The starting design was a 117-residue nanobody that lay across a helical face of its target, a hemerythrin HHE cation binding domain-containing protein from Eubacteriales. All structures and binding effects described here were computed, and none should be taken as an experimental finding.

Target sequence: MRNLDLLRRQHDEILAIIGDIEGLIRKNDPAKTAPEMALAVNTLSGKLKMHLLSEDQHLYPALMDSSDPALKSTASDFYAEMGHLAETFAKFVQDYNVPAKILRDTGKFAADSKKVFDAVKNRISRESSRLYPLAEG

Starting nanobody: DVQLVESGGGVVQPGGSLRLSCVASGYLVSLLRVGWYRQAPGKEREKVAHIDRYGITEYADSAKGRFTISRDESKNTVYLQMNSLRPEDTAAYYCRAFSLPLFALYWGQGTLVTVSS

Here is the predicted structure of the unmutated complex.
Amino acid sequence: MRNLDLLRRQHDEILAIIGDIEGLIRKNDPAKTAPEMALAVNTLSGKLKMHLLSEDQHLYPALMDSSDPALKSTASDFYAEMGHLAETFAKFVQDYNVPAKILRDTGKFAADSKKVFDAVKNRISRESSRLYPLAEG
Amino acid sequence: DVQLVESGGGVVQPGGSLRLSCVASGYLVSLLRVGWYRQAPGKEREKVAHIDRYGITEYADSAKGRFTISRDESKNTVYLQMNSLRPEDTAAYYCRAFSLPLFALYWGQGTLVTVSS
Repeated sequence: MRNLDLLRRQHDEILAIIGDIEGLIRKNDPAKTAPEMALAVNTLSGKLKMHLLSEDQHLYPALMDSSDPALKSTASDFYAEMGHLAETFAKFVQDYNVPAKILRDTGKFAADSKKVFDAVKNRISRESSRLYPLAEG
Repeated sequence: DVQLVESGGGVVQPGGSLRLSCVASGYLVSLLRVGWYRQAPGKEREKVAHIDRYGITEYADSAKGRFTISRDESKNTVYLQMNSLRPEDTAAYYCRAFSLPLFALYWGQGTLVTVSS
């Protein structure tokens, strides 16, 4: 079985949890929703971590060893960006992984969530449209 | 537990050089994404350079051409070679590591660099 089917399924899982958190934010009732939002942040953390590990262990080694310089260059750019995204997301989780941290500044939580989730969505889209076809092709 | 200890800071004249060291323990440095950050008095901490598992390096515009990040796996150490130092490079320099399997960030204690006549 090609590892890319697993990676695409992980994308769907990540996007679903992001949607759940965004829906909770839209309720605009953080005193009531903060426990569920914190749980969802931790669940997202686990799913994103496993996805990035899957790519790091099974996708990138083959691409980075490619004799095709254009493929290797594209993979290197994606890998560097993955590192930045992973660090940004790990900090986001550290900042908001319990209800009290979310409640400290709910406006900031919503703003930080938008930035991080937009970045993750954009990354998933580019993996599907650019990176994965190169690994298949 | 991952720990980072920086060293190599000091006082140097403009145009001089310093090599900072970041010794990692509790984890193989070759499996970390490691970066150098700096914070000048009254300013926000800013990225200087990074090196990842594949040895891919990145530099802030202020560091390009003057600073080199490198890794010595046998000593479990990451270096920042700083050449052509300027007074605006004066700052506390911090080593930061990210472990993907641990999904966690780690900071060193910092080392002071002063560039002055």

Residues are numbered sequentially along each chain, not by an antibody scheme. The binder's CDR3 supplied most of the nonpolar contact. Its Leu100 rested on target Leu52, Leu53 and Asp56, its Phe103 on target Lys49, Phe89 and Ala90, and its Phe98 and Leu105 on a patch around target Glu87. That glutamate also formed salt bridges with two binder arginines, Arg33 in CDR1 and Arg96 in CDR3. From CDR2, Arg53 paired with target Asp56, Glu58 hydrogen-bonded to target His84, and Asp52, Tyr54 and Ile56 together covered target Met64, Ser76 and Tyr79. Each variant was built on, and compared with, the best design so far, called the incumbent.

The predicted effect of I56Q on affinity was beneficial, and this variant became the incumbent. In CDR2, glutamine lay against target Ser76 just as isoleucine had. An amide is a plausible neighbour for a serine hydroxyl, since both can give and accept hydrogen bonds, but the contacts at this stage did not explain the gain.

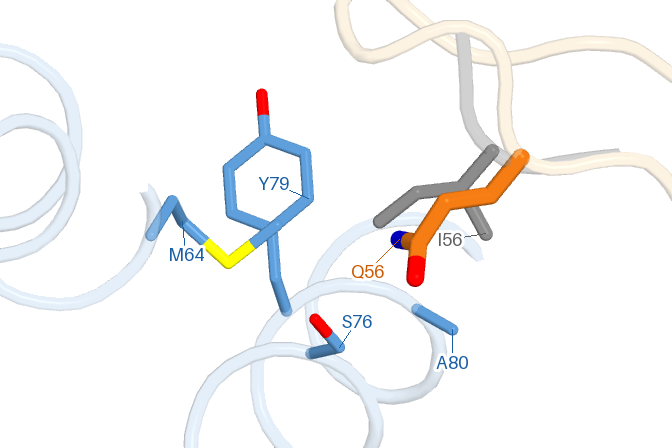
I56Q near target Met64, Ser76, Tyr79 and Ala80, with the old side chain in gray, the new one in orange and target residues in blue. In every panel, a dashed line is a polar contact in that particular model; the text goes by what most predictions agree on, which may be fewer bonds.

What F103A did to modelled binding was weaken it severely, so the incumbent stayed. The CDR3 phenylalanine had spanned target Lys49, Phe89 and Ala90, and with only a methyl group left there, the nanobody could no longer be placed reliably. The ring probably served as an anchor for the loop.

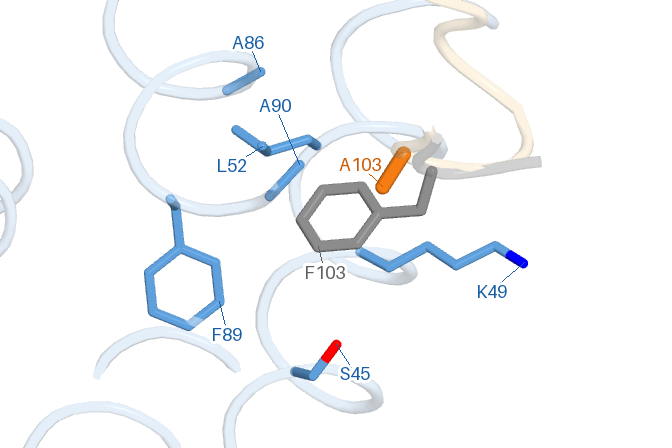
F103A laid onto the earlier design's pose, near target Lys49, Leu52, Phe89 and Ala90.

E58Q with R96Y appeared, in the prediction, to impair binding greatly, and both were dropped. In CDR2, Gln58 lost the hydrogen bond to target His84. In CDR3, Tyr96 touched target Glu87 but could not replace arginine's salt bridge. Binder Lys47 picked up a bridge to that glutamate, while binder Arg33 lost its own bond to the histidine. The polar network seemed to have rearranged for the worse, though neither mutation could be blamed alone.

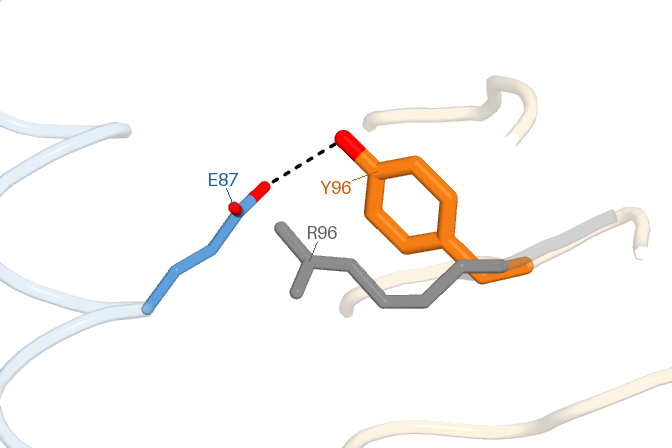
R96Y beside target Glu87.

P101E and L105F in CDR3 gave what was predicted to be a better binder than the incumbent, and both were carried forward. Glu101 kept proline's backbone hydrogen bond to target Lys49 but gave up its contact with target Leu53. Where Leu105 had touched target Glu87, Phe105 also reached Ala90 and Lys91, and elsewhere binder Arg33 stopped leaning on target His84. The ring's broader coverage of the helix is a reasonable explanation, although the two mutations were never separated.

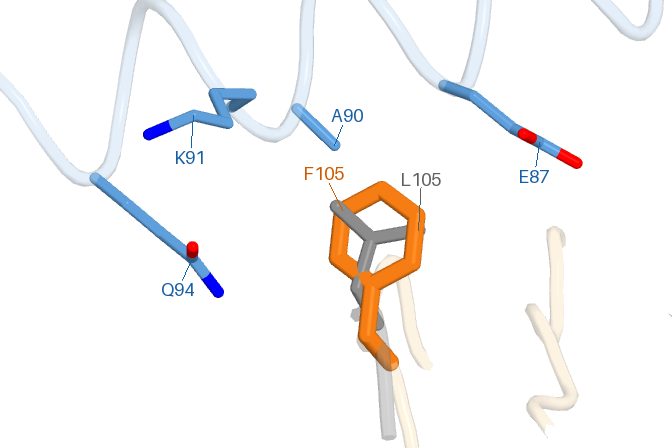
L105F with target Glu87, Ala90, Lys91 and Gln94.

With R53N, Y54P and L102V applied, computed binding was sharply reduced, and the incumbent held. In CDR2, the short, neutral Asn53 lost the salt bridge to target Asp56 and only grazed Tyr79, while Pro54 kept target Tyr79 but lost Met64. Binder Asp52 and Gln56 also let go of the target, as might happen if proline's constrained backbone reshaped the loop. In CDR3, Val102 brushed target Lys49 as lightly as leucine had, so the damage more likely lay in CDR2.

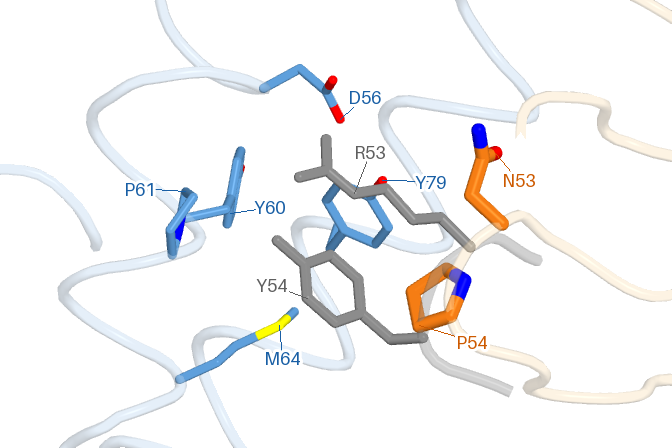
Y54P and R53N near target Asp56, Pro61, Met64 and Tyr79.

The mutant carrying R33E, R96M and L102Q looked like a large step backward in predicted binding and was set aside. Binder Arg33 had touched target Gly83, hydrogen-bonded to His84 and paired with Glu87, whereas Glu33 made only a hydrogen bond to target Tyr79. Met96 scarcely reached target Glu87, and position 102 stayed marginal. Binder Gln56 gained a hydrogen bond to target Ser76, but removing both positive partners of a carboxylate and adding a negative charge nearby probably cost far more.

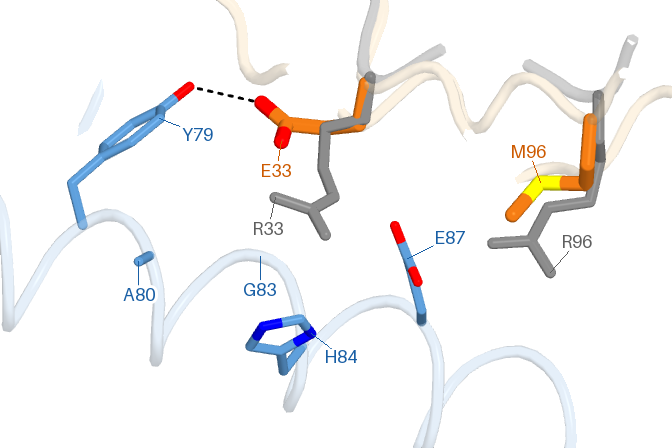
R33E and R96M near target Tyr79, Gly83, His84 and Glu87.

The expected effect of L28P, Y54R and A104L on affinity was beneficial, and all three entered the incumbent. Positions 28 in CDR1 and 104 in CDR3 made no lasting target contact before or after. Arg54 kept tyrosine's contacts with target Met64 and Tyr79, added Pro61 and formed a salt bridge with Asp65. Arginine suits such a site because its hydrocarbon stem can pack while its charged tip reaches an acid. Binder Gln56 also gained contact with target Met64 and a hydrogen bond to Ser76, and binder Glu101 settled onto target Leu53. Y54R was the likeliest contributor, but it was not tested alone.

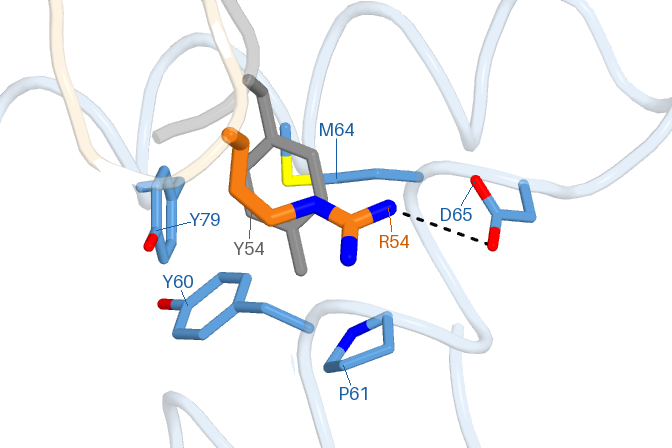
Y54R among target Pro61, Met64, Asp65 and Tyr79.

What R53M, E101N and F103Y did to predicted binding was weaken it greatly, and none was kept. Uncharged Met53 could not sustain the salt bridge to target Asp56. Asn101 retained the backbone bond to target Lys49 but lost Leu53, and Tyr103 touched the same residues as phenylalanine. For a second time, losing Arg53 accompanied a large decline, which suggested that its charge mattered without excluding harm from the other mutations.

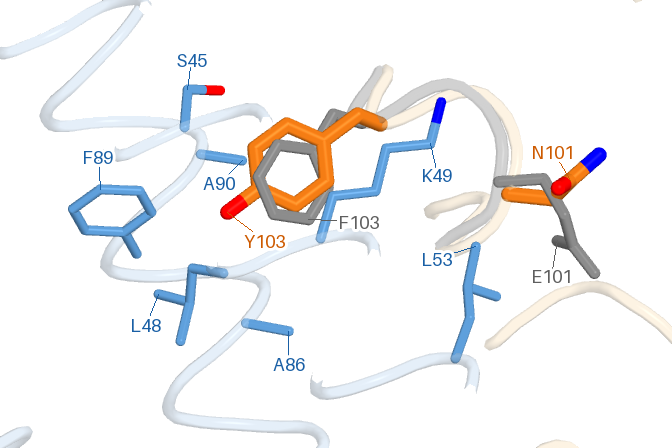
F103Y and E101N near target Lys49, Leu53, Phe89 and Ala90.

R33L, Q56H and L100Y together appeared to impair modelled binding severely, leaving the incumbent in place. No dependable pose emerged, so only the old contacts offered clues. The variant removed Arg33's links to target His84 and Glu87, replaced the glutamine bonded to target Ser76, and put a bulkier ring where Leu100 had met target Leu52, Leu53 and Asp56. With all three loops altered, the loss could not be assigned to any one.

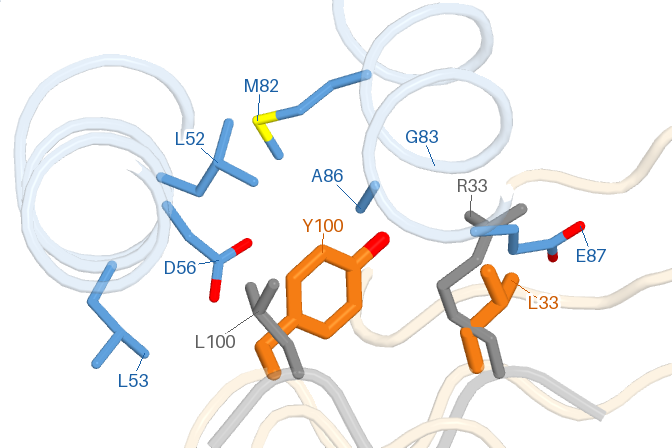
L100Y and R33L near target Leu52, Leu53, Asp56, Gly83 and Glu87.

E58L gave what was predicted to be a poorer binder than the incumbent and was discarded. The CDR2 glutamate had hydrogen-bonded to target His84. Leucine's side chain cannot do that, and it found no stable packing in exchange. Since glutamine had also lost this bond, the site seemed to prefer the carboxylate itself.

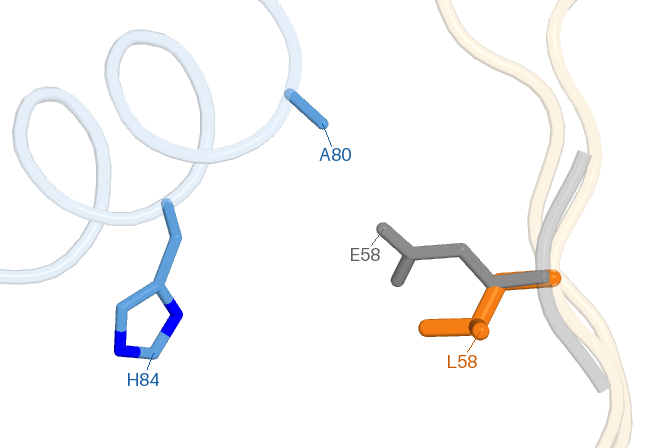
E58L beside target Ala80 and His84.

With D52N and S99A applied, binding was expected to be roughly maintained, and the incumbent was retained. In CDR2, Asn52 lay against target Tyr79 as aspartate had, suggesting that this contact did not need a charge. Position 99 in CDR3 had no consistent target partner either way. Binder Gln56 lost its packing with target Met64 and Ser76 and a hydrogen bond to the latter, a reminder that a changed contact need not change the outcome.

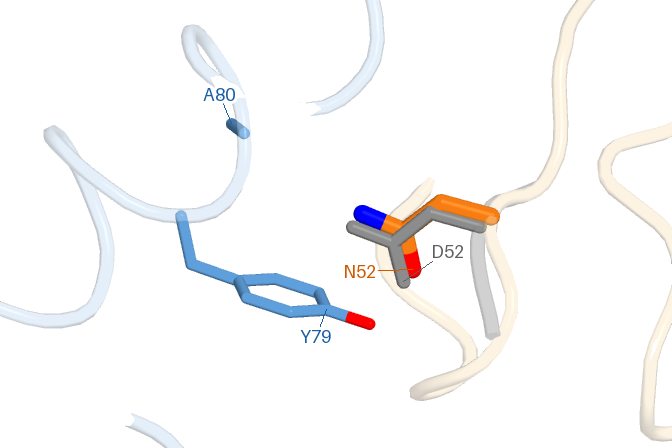
D52N beside target Tyr79 and Ala80.

The S99A and F103L mutant looked like a major setback in computed binding and was not adopted. Position 99 again made no firm contact, while Leu103 kept target Lys49 and Ala90 but lost Phe89. Because S99A had been tolerated alongside D52N, suspicion fell on F103L. Leucine is hydrophobic too, but it lacks the reach and flat face of a phenyl ring.

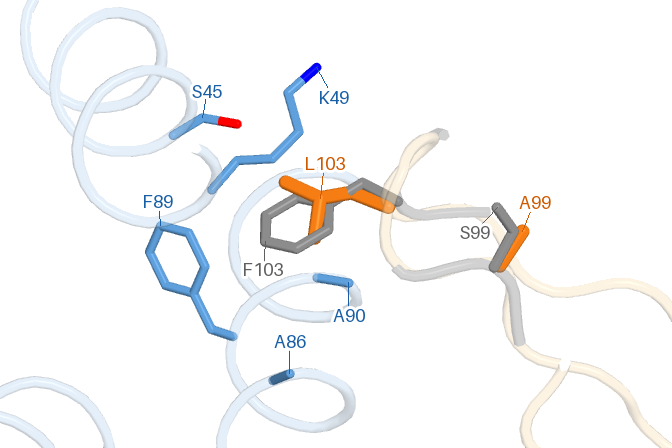
F103L and S99A near target Lys49, Ala86, Phe89 and Ala90.

The predicted effect of L100E on affinity was strongly detrimental, and leucine stayed. This CDR3 residue had nestled against target Leu52, Leu53 and Asp56, and with glutamate there the binding pose became uncertain. A carboxylate would have to shed water to sit against the leucines and would face a like charge on the aspartate, which probably accounted for the loss.

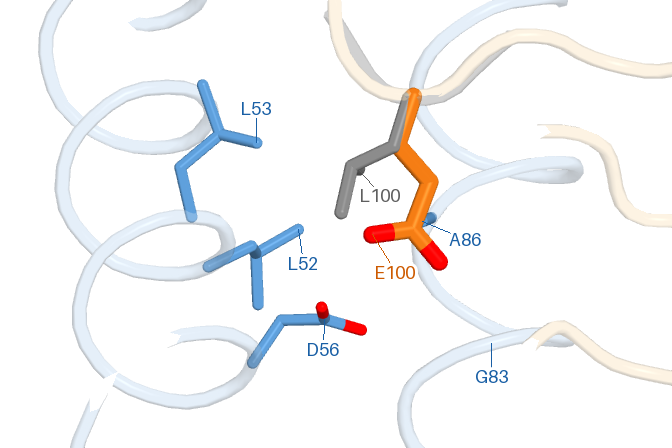
L100E laid onto the earlier design's pose, near target Leu52, Leu53 and Asp56.

L102T and F103L in CDR3 made a poorer binder than the incumbent by prediction, and neither was carried forward. Position 102 had no steady partner as leucine or threonine. This time Leu103 kept target Lys49 and Phe89 but lost Ala90, and binder Gln56 lost its packing with target Met64 and Ser76. In both variants that carried it, Leu103 covered only part of phenylalanine's patch, suggesting that it was too small.

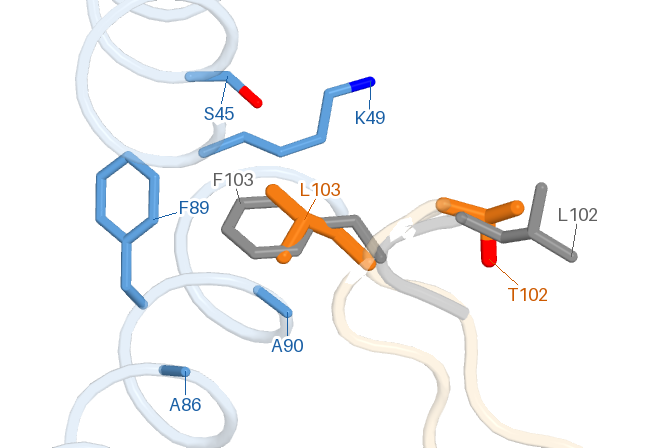
F103L and L102T near target Ser45, Lys49, Phe89 and Ala90.

With F103Y applied, modelled binding was reduced, and the incumbent stood. Tyrosine met target Lys49, Phe89 and Ala90 just as phenylalanine had, so the contacts did not explain the decline. The added hydroxyl may have crowded the site or been buried without a hydrogen-bonding partner.

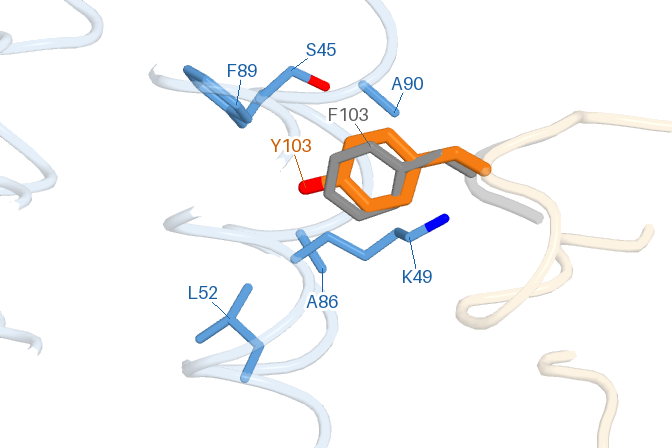
F103Y among target Ser45, Lys49, Leu52, Phe89 and Ala90.

The best design overall carried L28P, Y54R, I56Q, P101E, A104L and L105F. It was predicted to bind far better than the starting nanobody, and its interface was modelled with confidence.

Final nanobody: DVQLVESGGGVVQPGGSLRLSCVASGYPVSLLRVGWYRQAPGKEREKVAHIDRRGQTEYADSAKGRFTISRDESKNTVYLQMNSLRPEDTAAYYCRAFSLELFLFYWGQGTLVTVSS

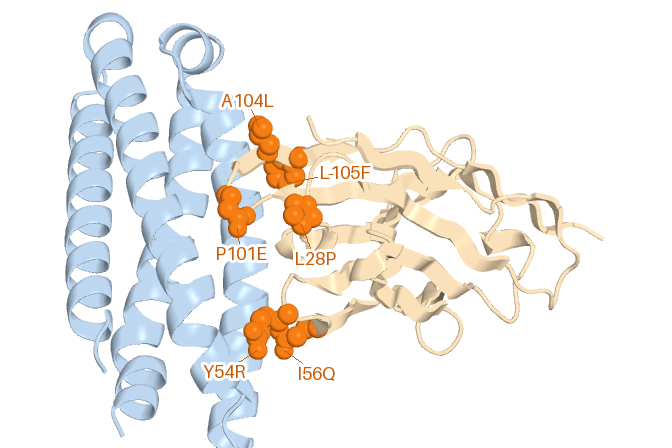
The whole final complex, with the target in pale blue, the binder in pale orange and the side chains that differ from the start as orange spheres.

The predictions favored a binder with a nonpolar CDR3 patch supported by well-placed charges. The patch called for leucine at binder position 100, against target Leu52 and Leu53, and phenylalanine at 103, across target Lys49, Phe89 and Ala90. Binder Phe98, which was never varied, and Phe105 extended it. The best design met the target's acids with arginines, at 33 and 96 for Glu87, at 53 for Asp56 and at 54 for Asp65, although each was changed only in combination with other mutations. Glutamate at 58 suited target His84, and glutamine at 56 suited target Ser76. The changes to avoid, by these predictions, were shrinking or hydroxylating Phe103, putting an acid at 100 and removing the carboxylate at 58, and probably also placing proline at 54 or neutralizing or reversing the charge of the interface arginines.